The target is a host attachment protein from Acidithiobacillaceae: MGAKTWILVANGSSAKLYQRHTSLQMPEYLRAWSHEDSRKHAADLIADSAAGRSQQSFAHGARPAIEPQSSAKENEKQDFAAELGSFLNEERKQGAFEALILVASPEFLGLLREALDHPSQASLTLSVAKDYTHASAEELLRHINEHQEKP

The starting design is a 72-residue helical minibinder: SEEQREFIAELARAIFAELNELEKEIKAEEDEDEKERLQEQYDFYIYLLDILGKGPPLEEAKRIKKAFEASQ

Predicted structure:
């Protein structure tokens, strides 16, 4: 394949995007995304590293918040998939890739496919219903090549 | 700005390299407490990469670099 291929590896919590020009070369990192829980922890760390240790005063009223429930997390997964799909749809329109590989946990893969417009779905050359978000780039290449060998 | 884009791209490559090594370390680690700490560091690097992907101003990107260096 001489076409530029993008590989999105995702689950409901995070995603990584790679680019590959040939199946013989290691995928090259392009971008990553995080989901809600990761953002809270990292935002605190960035604030501490940037400067002053400010004792955080009340930013709002004194009432304690009600604890969140799991149904909000299901909505966030749909929003995350919509964000990723919108990004892929727009980049395809800009000519950033000609072929697309999706690697995602089974449920999230379905959400991603639903978020793609028709032209982006037509660009999809491989779907792998596996959560490989923790795989290194080398392991990811092996997994993808193994799936492409099987008719 | 082009200087901003080059700064962000170079920083992102460095963070991604550390992320790939962290993935190997997490899989090899058998101690649950240490694995949890490595996972927290992984989540932190993913978050930094997410912010960088949104194209922050150069001043904010420099703060992200400081946070990254402090975490190493």
């Amino acid at each position: 394949m001489g076409a530029k291929t993008w590989i999105l590896v995702a689950n409901g919590s995070s995603a990584k995007l790679y680019q590959r020009h040939t199946s013989l070369q290691m995928p090259e990192y392009l971008r990553a995304w995080s989901h809600e829980d990761s953002r809270k922890h990292a935002a605190d760390l960035i604030a501490d590293s940037a400067a002053g240790r400010s004792q955080q005063s009340f930013a709002h009223g004194a009432r304690p918040a009600i604890e969140p429930q799991s149904s909000a997390k299901e909505n966030e997964k749909q929003d995350f998939a919509a964000e990723l799909g919108s990004f892929l749809n727009e980049e395809r329109k800009q000519g950033a890739f000609e072929a697309l590989i999706l690697v995602a946990s089974p449920e999230f893969l379905g959400l991603l496919r639903e978020a793609l417009d028709h032209p982006s779905q037509a660009s999809l050359t491989l779907s792998v219903a596996k959560d490989y978000t923790h795989a290194s780039a080398e392991e990811l290449l092996r997994h993808i090549n193994e799936h492409q060998e099987k008719p | 700005s082009e200087e901003q884009r080059e700064f962000i791209a170079e920083l992102a490559r460095a963070i991604f390299a550390e992320l790939n090594e962290l993935e190997k370390e997490i899989k090899a680690e058998e101690d649950e407490d240490e694995k949890e700490r490595l996972q927290e560091q992984y989540d932190f690097y993913i978050y930094l990469l997410d912010i960088l992907g949104k194209g922050p101003p150069l001043e904010e990107a420099k703060r992200i670099k400081k946070a990254f260096e402090a975490s190493q």

The site spans target strands carrying Lys16 and Tyr29 to Ser34, a helix carrying Arg39 and Ala42, and the stretch from Thr133 to Glu139. The binder's first helix lies against Tyr29, Lys16 and that last stretch, while its second runs along the strands toward Arg39. Every structure here is a model, and every binding verdict is a prediction drawn from it rather than a measurement.

## Mutant 1: F16W

Binder Phe16, on the first helix, rests against target Tyr29. Compared with the starting design, the F16W mutant ranks lower for predicted binding.

The tryptophan reaches target Lys16, Arg31 and Ala32 as well, but binder Asn20 loses its hydrogen bond to the backbone of target Ala137, and binder Glu23 leaves target His134. The larger ring may gain its contacts at the expense of the rest of the helix.

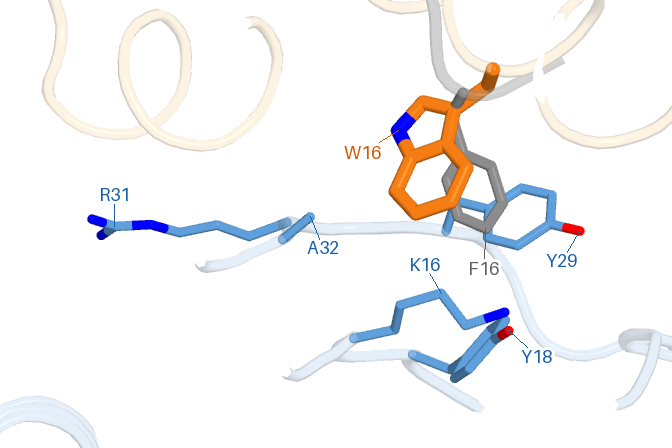
F16W beside target Lys16, Tyr29 and Arg31, with the old side chain gray, the new one orange and target residues blue. Only one of the repeated predictions is pictured each time, with dashes for its possible hydrogen bonds; a bond that most other predictions lack is treated as absent in the text.

## Mutant 2: G53W

Binder Gly53, on the second helix, makes a backbone hydrogen bond to target Arg31. If G53W is introduced, the predicted verdict is weaker binding.

The new ring lies against target Arg31 and Phe87, but the hydrogen bond is gone, and the added packing perhaps fails to repay it. The starting design remains the current lead.

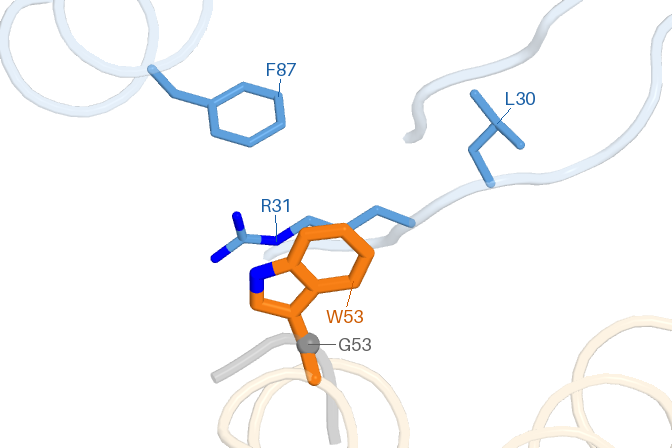
G53W with target Leu30, Arg31 and Phe87.

## Mutant 3: F16L, Y47F, D50E and A67R

Binder Phe16 touches target Tyr29, Tyr47 meets target Arg39 and Ala42, and Asp50 lies against target Trp33 while hydrogen bonding to Ser34. Binder Ala67, on the third helix, has no steady partner. Together, the substitutions are predicted to reduce affinity sharply.

The model cannot place this mutant reliably, so no single substitution can be blamed.

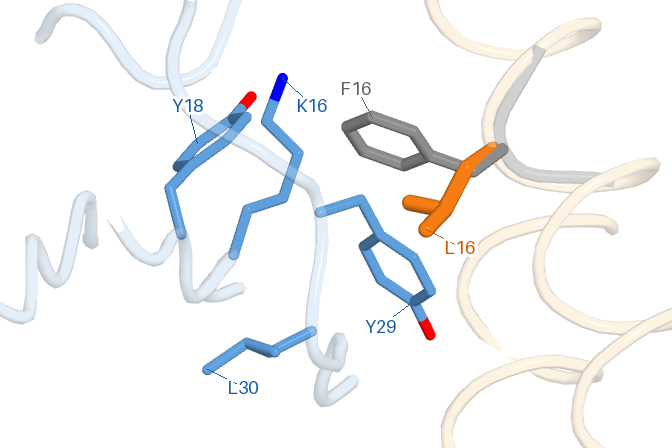
F16L laid onto the earlier design's pose, near target Lys16, Tyr18 and Tyr29.

## Mutant 4: Y47D

Binder Tyr47 leans on target Arg39 and Ala42. Benchmarked against the current lead, Y47D ranks about equally for predicted binding.

The aspartate keeps both neighbors and hydrogen bonds to target Ser34 and Ser38. The binder shifts, however, losing its hydrogen bonds to the backbone of target Thr133 and Ala137. Gains and losses plausibly cancel, and Tyr47 stays.

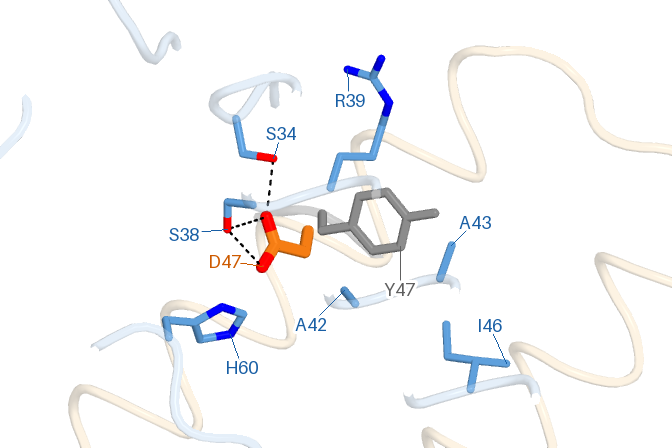
Y47D with target Ser34, Ser38, Arg39 and Ala42.

## Mutant 5: Q4R

Binder Gln4, early in the first helix, makes no consistent contact with the target. With Q4R, binding is predicted to improve.

The arginine finds no partner either. Binder Tyr47 gains a hydrogen bond to the backbone of target Arg39, but the contacts do not show why. This mutant becomes the current lead.

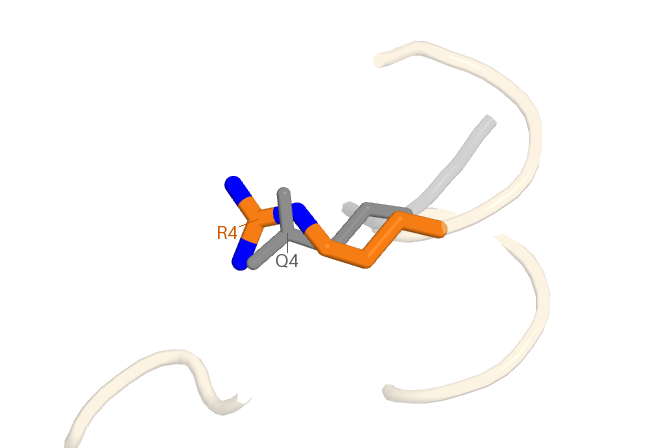
Q4R, with no target residue near enough to draw.

## Mutant 6: F16W with Arg4 present

Binder Phe16 still sits against target Tyr29. In this complex, F16W is an affinity-reducing change according to the model.

The ring again spreads over target Lys16, Tyr29, Arg31 and Ala32. Binder Asn20 again loses its bond to target Ala137, and binder Lys24 leaves target Ser136, suggesting a similar cost along the helix. The substitution is dropped.

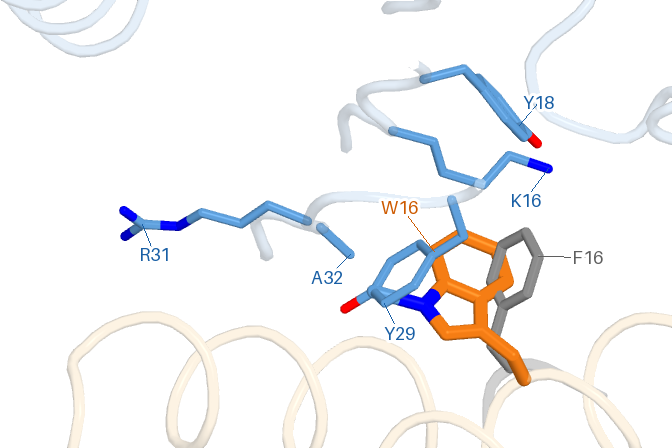
F16W among target Lys16, Tyr18, Tyr29, Arg31 and Ala32.

## Mutant 7: I46M

Binder Ile46, on the second helix, fits against target Lys16 and Ser34. Set against the current lead, I46M ranks lower for computed binding.

Methionine trades target Ser34 for Ala32, and the binder's hydrogen bonds to target Thr133 and Ala137 disappear. The compact, branched isoleucine may seat the helices better than a long, flexible chain, and it is kept.

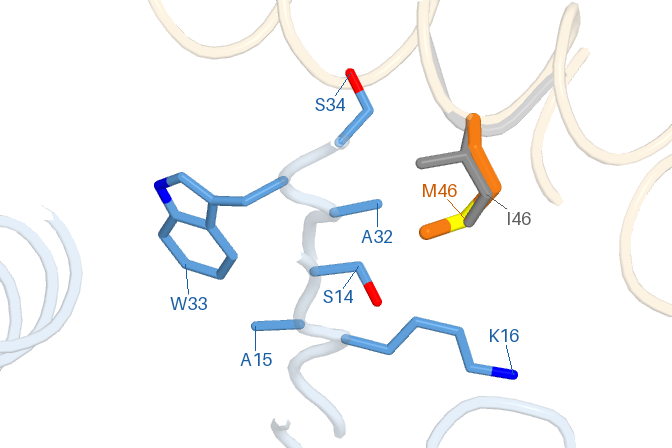
I46M with target Lys16, Ala32 and Ser34.

## Mutant 8: E23L, Q39H, Y42Q and L49I

Binder Glu23 forms a salt bridge with target Lys16 and touches His134, which binder Gln39 only grazes. Binder Tyr42 lies on that histidine and bonds to the backbone of target Thr133, while binder Leu49 meets target Ala32. If all four are replaced, the prediction is severe impairment.

No dependable pose emerges. Leucine cannot form the salt bridge, but any of the substitutions could contribute, and none is kept.

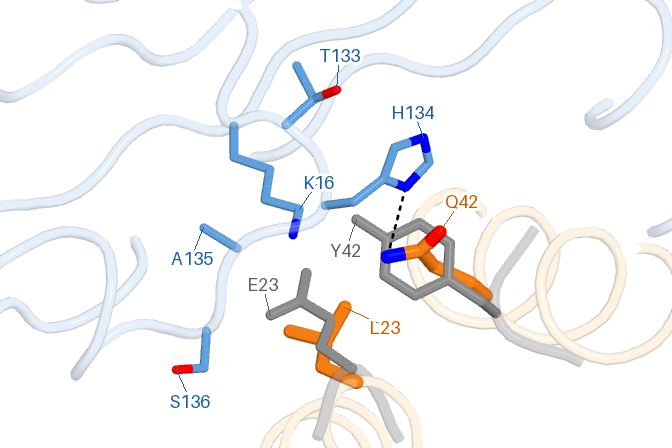
E23L and Y42Q near target Lys16, Thr133 and His134.

## Mutant 9: F16E, E36A, L49R and D50L

Binder Phe16, Leu49 and Asp50 cover target Tyr29, Ala32, Trp33 and Ser34, while binder Glu36 has no regular contact. For the modeled complex, this combination is strongly affinity-reducing.

The binder adopts a different pose, in which none of the new residues holds the target steadily. Charging two hydrophobic contacts and removing the aspartate probably spoils the match to the strands. The current lead stands.

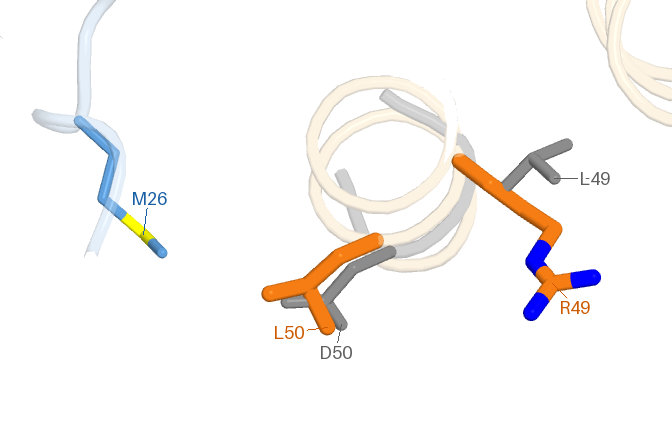
D50L and L49R near target Met26, with the old binder laid onto the new pose.

## Mutant 10: R5K

Binder Arg5 has no lasting contact with the target. Benchmarked against the current lead, R5K ranks about the same for predicted binding.

Lysine preserves the charge and likewise has no partner, which probably explains the tie, although binder Tyr47 loses its bond to target Arg39. Arg5 stays.

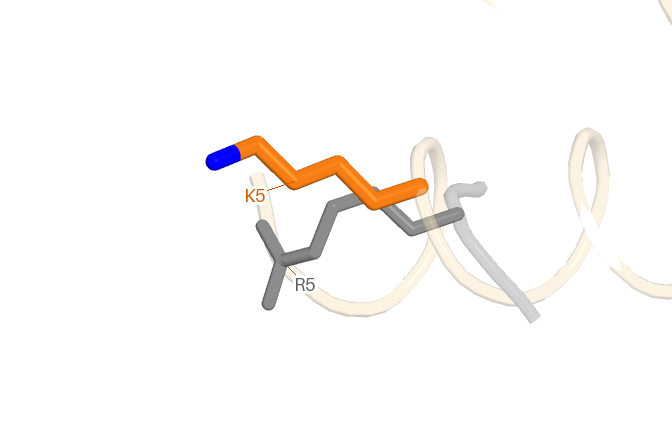
R5K, with no target residue within drawing range.

## Mutant 11: K27R, E40L, Y42S and G53W

Binder Lys27 pairs with target Glu139, and binder Glu40 touches target Phe58. Binder Tyr42 engages target Thr133 and His134, while Gly53 now only brushes target Arg31. With these substitutions, the computed verdict is improvement.

Arg27 keeps the salt bridge, Leu40 offers target Phe58 a hydrophobic partner, Ser42 hydrogen bonds to target His134, and Trp53 lies on target Arg31. Binder Arg37 and Gln41 also reach target Phe58, and binder Asp43 meets target Gln69. This mutant alone cannot apportion the credit, and all four substitutions enter the current lead.

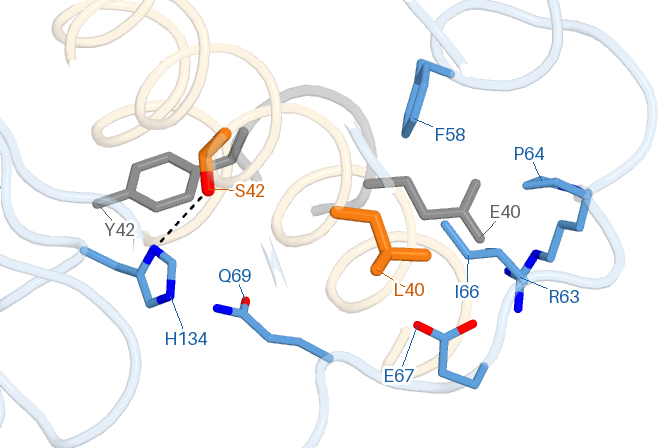
E40L and Y42S with target Phe58, Pro64 and His134.

## Mutant 12: S42Y

Binder Ser42 hydrogen bonds to target His134. Restoring the tyrosine is predicted to be a strongly affinity-reducing change.

Tyr42 recovers its old contacts with target Thr133 and His134, but binder Phe16 leaves target Tyr18, and binder Asn20 loses a bond to target Glu138. This reversion isolates position 42: in this background, a small polar side chain seems to let the helices settle better. Serine stays.

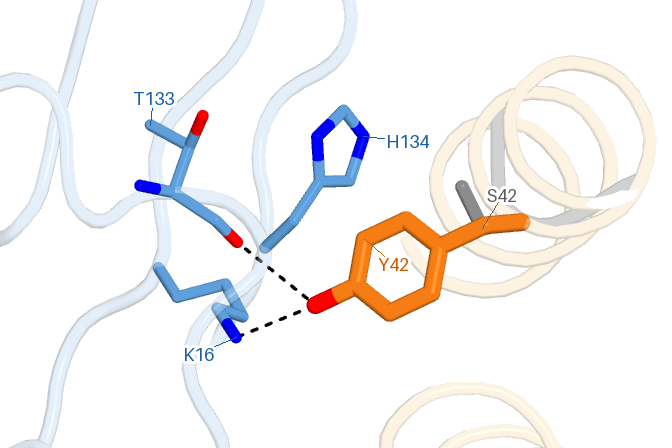
S42Y with target Lys16, Thr133 and His134.

## Mutant 13: E23F

Binder Glu23 lies along target His134, Ala135 and Ser136. Against the current lead, E23F ranks far lower for predicted binding.

Phenylalanine keeps those neighbors and adds target Lys16, while the second helix loses contacts at target Phe58 and Gln69. A nonpolar ring probably suits this spot between lysine and histidine poorly, so the glutamate is retained.

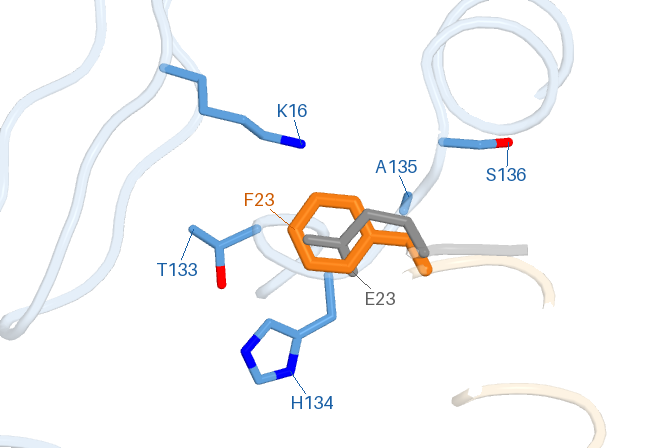
E23F beside target Lys16, His134, Ala135 and Ser136.

## Mutant 14: L19I

Binder Leu19 makes only glancing contact with target Lys16. If L19I is introduced, the expected result is a large impairment.

Isoleucine skims target Lys16 and Tyr29, while binder Phe16 leaves target Tyr18 and binder Leu49 leaves Tyr29. These changes hardly explain so large a drop, though branching close to the backbone may disturb the binder's own packing. Leucine stays.

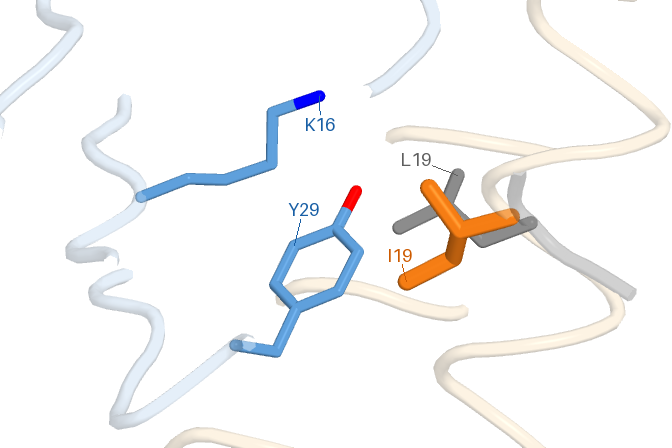
L19I with target Lys16 and Tyr29.

## Mutant 15: D50I

Binder Asp50 rests on target Trp33 and hydrogen bonds to the backbone of Ser34. In the model, D50I greatly reduces affinity.

The mutant has no trustworthy pose. An isoleucine side chain cannot accept a hydrogen bond, so an anchor on the strand is probably lost. The current lead is unchanged.

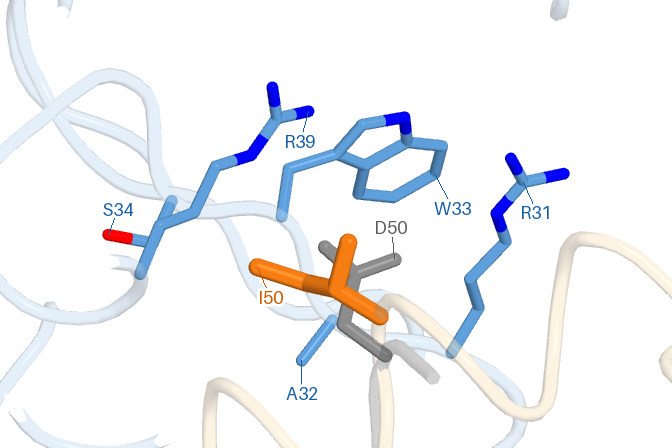
D50I near target Trp33, Ser34 and Arg39.

## Mutant 16: N20T

Binder Asn20 touches target Ser136 and hydrogen bonds to Glu138 and the backbone of Ala137. Benchmarked against the current lead, N20T falls far behind in predicted binding.

Threonine makes no steady contact with the target. Although polar, it is probably too short to replace the amide, and it is not adopted.

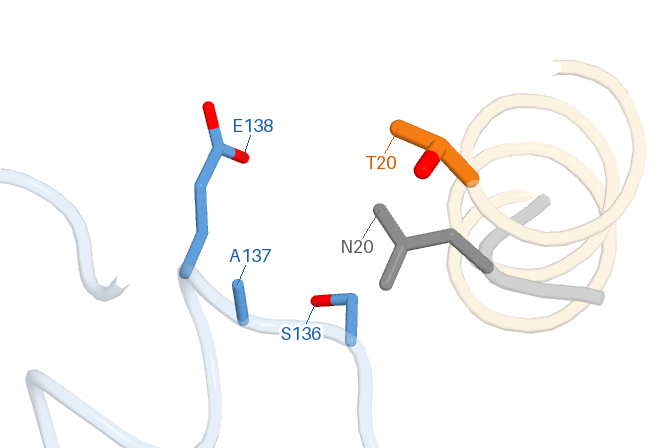
N20T with target Ser136, Ala137 and Glu138.

## Mutant 17: F16W in the current lead

Binder Phe16 now lies against both target Tyr18 and Tyr29. If F16W is introduced here, the predicted verdict is improvement.

Tryptophan touches target Lys16, Tyr29, Arg31 and Ala32, as before. This time binder Asn20 keeps its bond to target Ala137 and also reaches Tyr29, while binder Trp53 meets target Phe87. The substitutions from mutant 11 apparently let the binder accommodate the ring without that earlier loss. This mutant becomes the current lead.

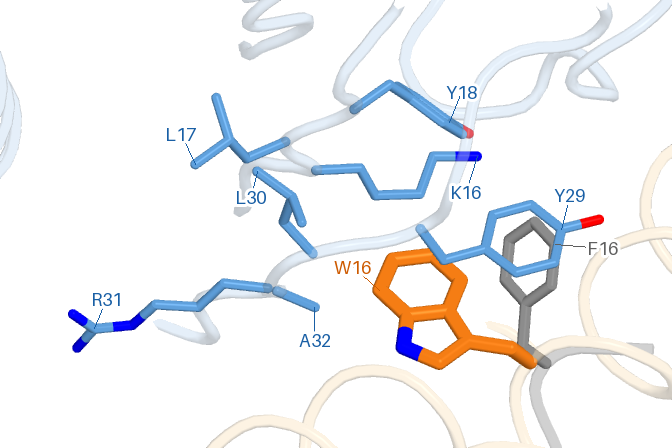
F16W against target Lys16, Tyr18, Tyr29, Arg31 and Ala32.

## Mutant 18: D50G

Binder Asp50 still contacts target Trp33 and the backbone of Ser34. For this complex, D50G is computed to be strongly affinity-reducing.

The model again finds no reliable placement. Glycine may loosen the helix, but since both it and isoleucine fare badly, the missing carboxylate is the likelier common cause. Asp50 stays.

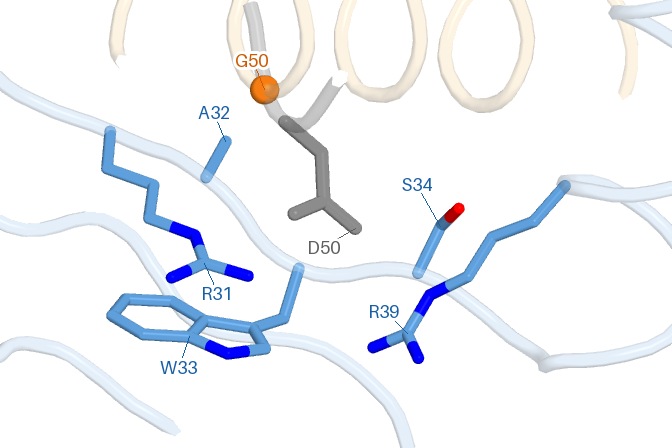
D50G near target Trp33, Ser34 and Arg39.

## What the target favors

Mutant 17 is the best design overall, carrying Q4R, F16W, K27R, E40L, Y42S and G53W. Its interface is modeled with confidence, and its predicted binding is far better than at the start.

Its sequence is: SEERREFIAELARAIWAELNELEKEIRAEEDEDEKERLQLQSDFYIYLLDILWKGPPLEEAKRIKKAFEASQ

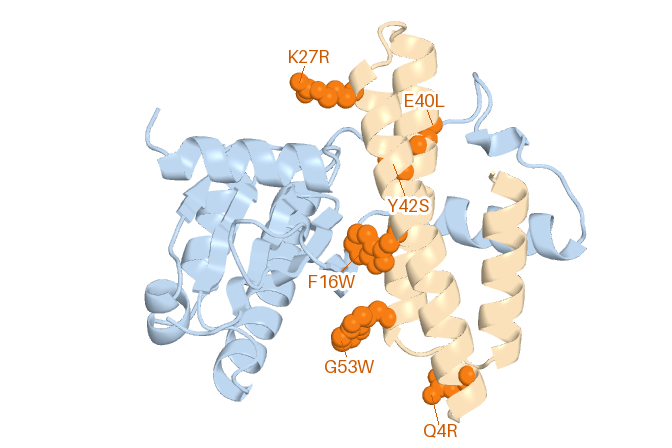
The final complex, with the target pale blue, the binder pale orange and side chains that differ from the start as orange spheres.

The predictions favor well-placed polar anchors on the binder. Asp50 and Asn20 bond to the backbone of target Ser34 and Ala137, respectively. Glu23 supplies an acid beside target Lys16 and His134, and Ser42 gives that histidine a small hydrogen-bonding partner. Binder Lys24 and Arg27 complement target Glu138 and Glu139, though neither is tested alone.

Around these anchors, the models favor hydrophobic packing, with binder Ile46 against the strands and Leu19 left intact. Tryptophan at binder position 16 helps only after the substitutions of mutant 11. Trp53 covers target Arg31 and Phe87 but is unfavorable alone in the starting design, so its contribution is uncertain. Binder positions 5 and 47 tolerate the replacements tried, and the gain from Arg4 remains unexplained.

The predictions argue against removing the carboxylate at binder position 50, shortening Asn20, or placing an aromatic ring at 23 or, in the improved binder, at 42. They also discourage trading away a backbone hydrogen bond merely for more packing.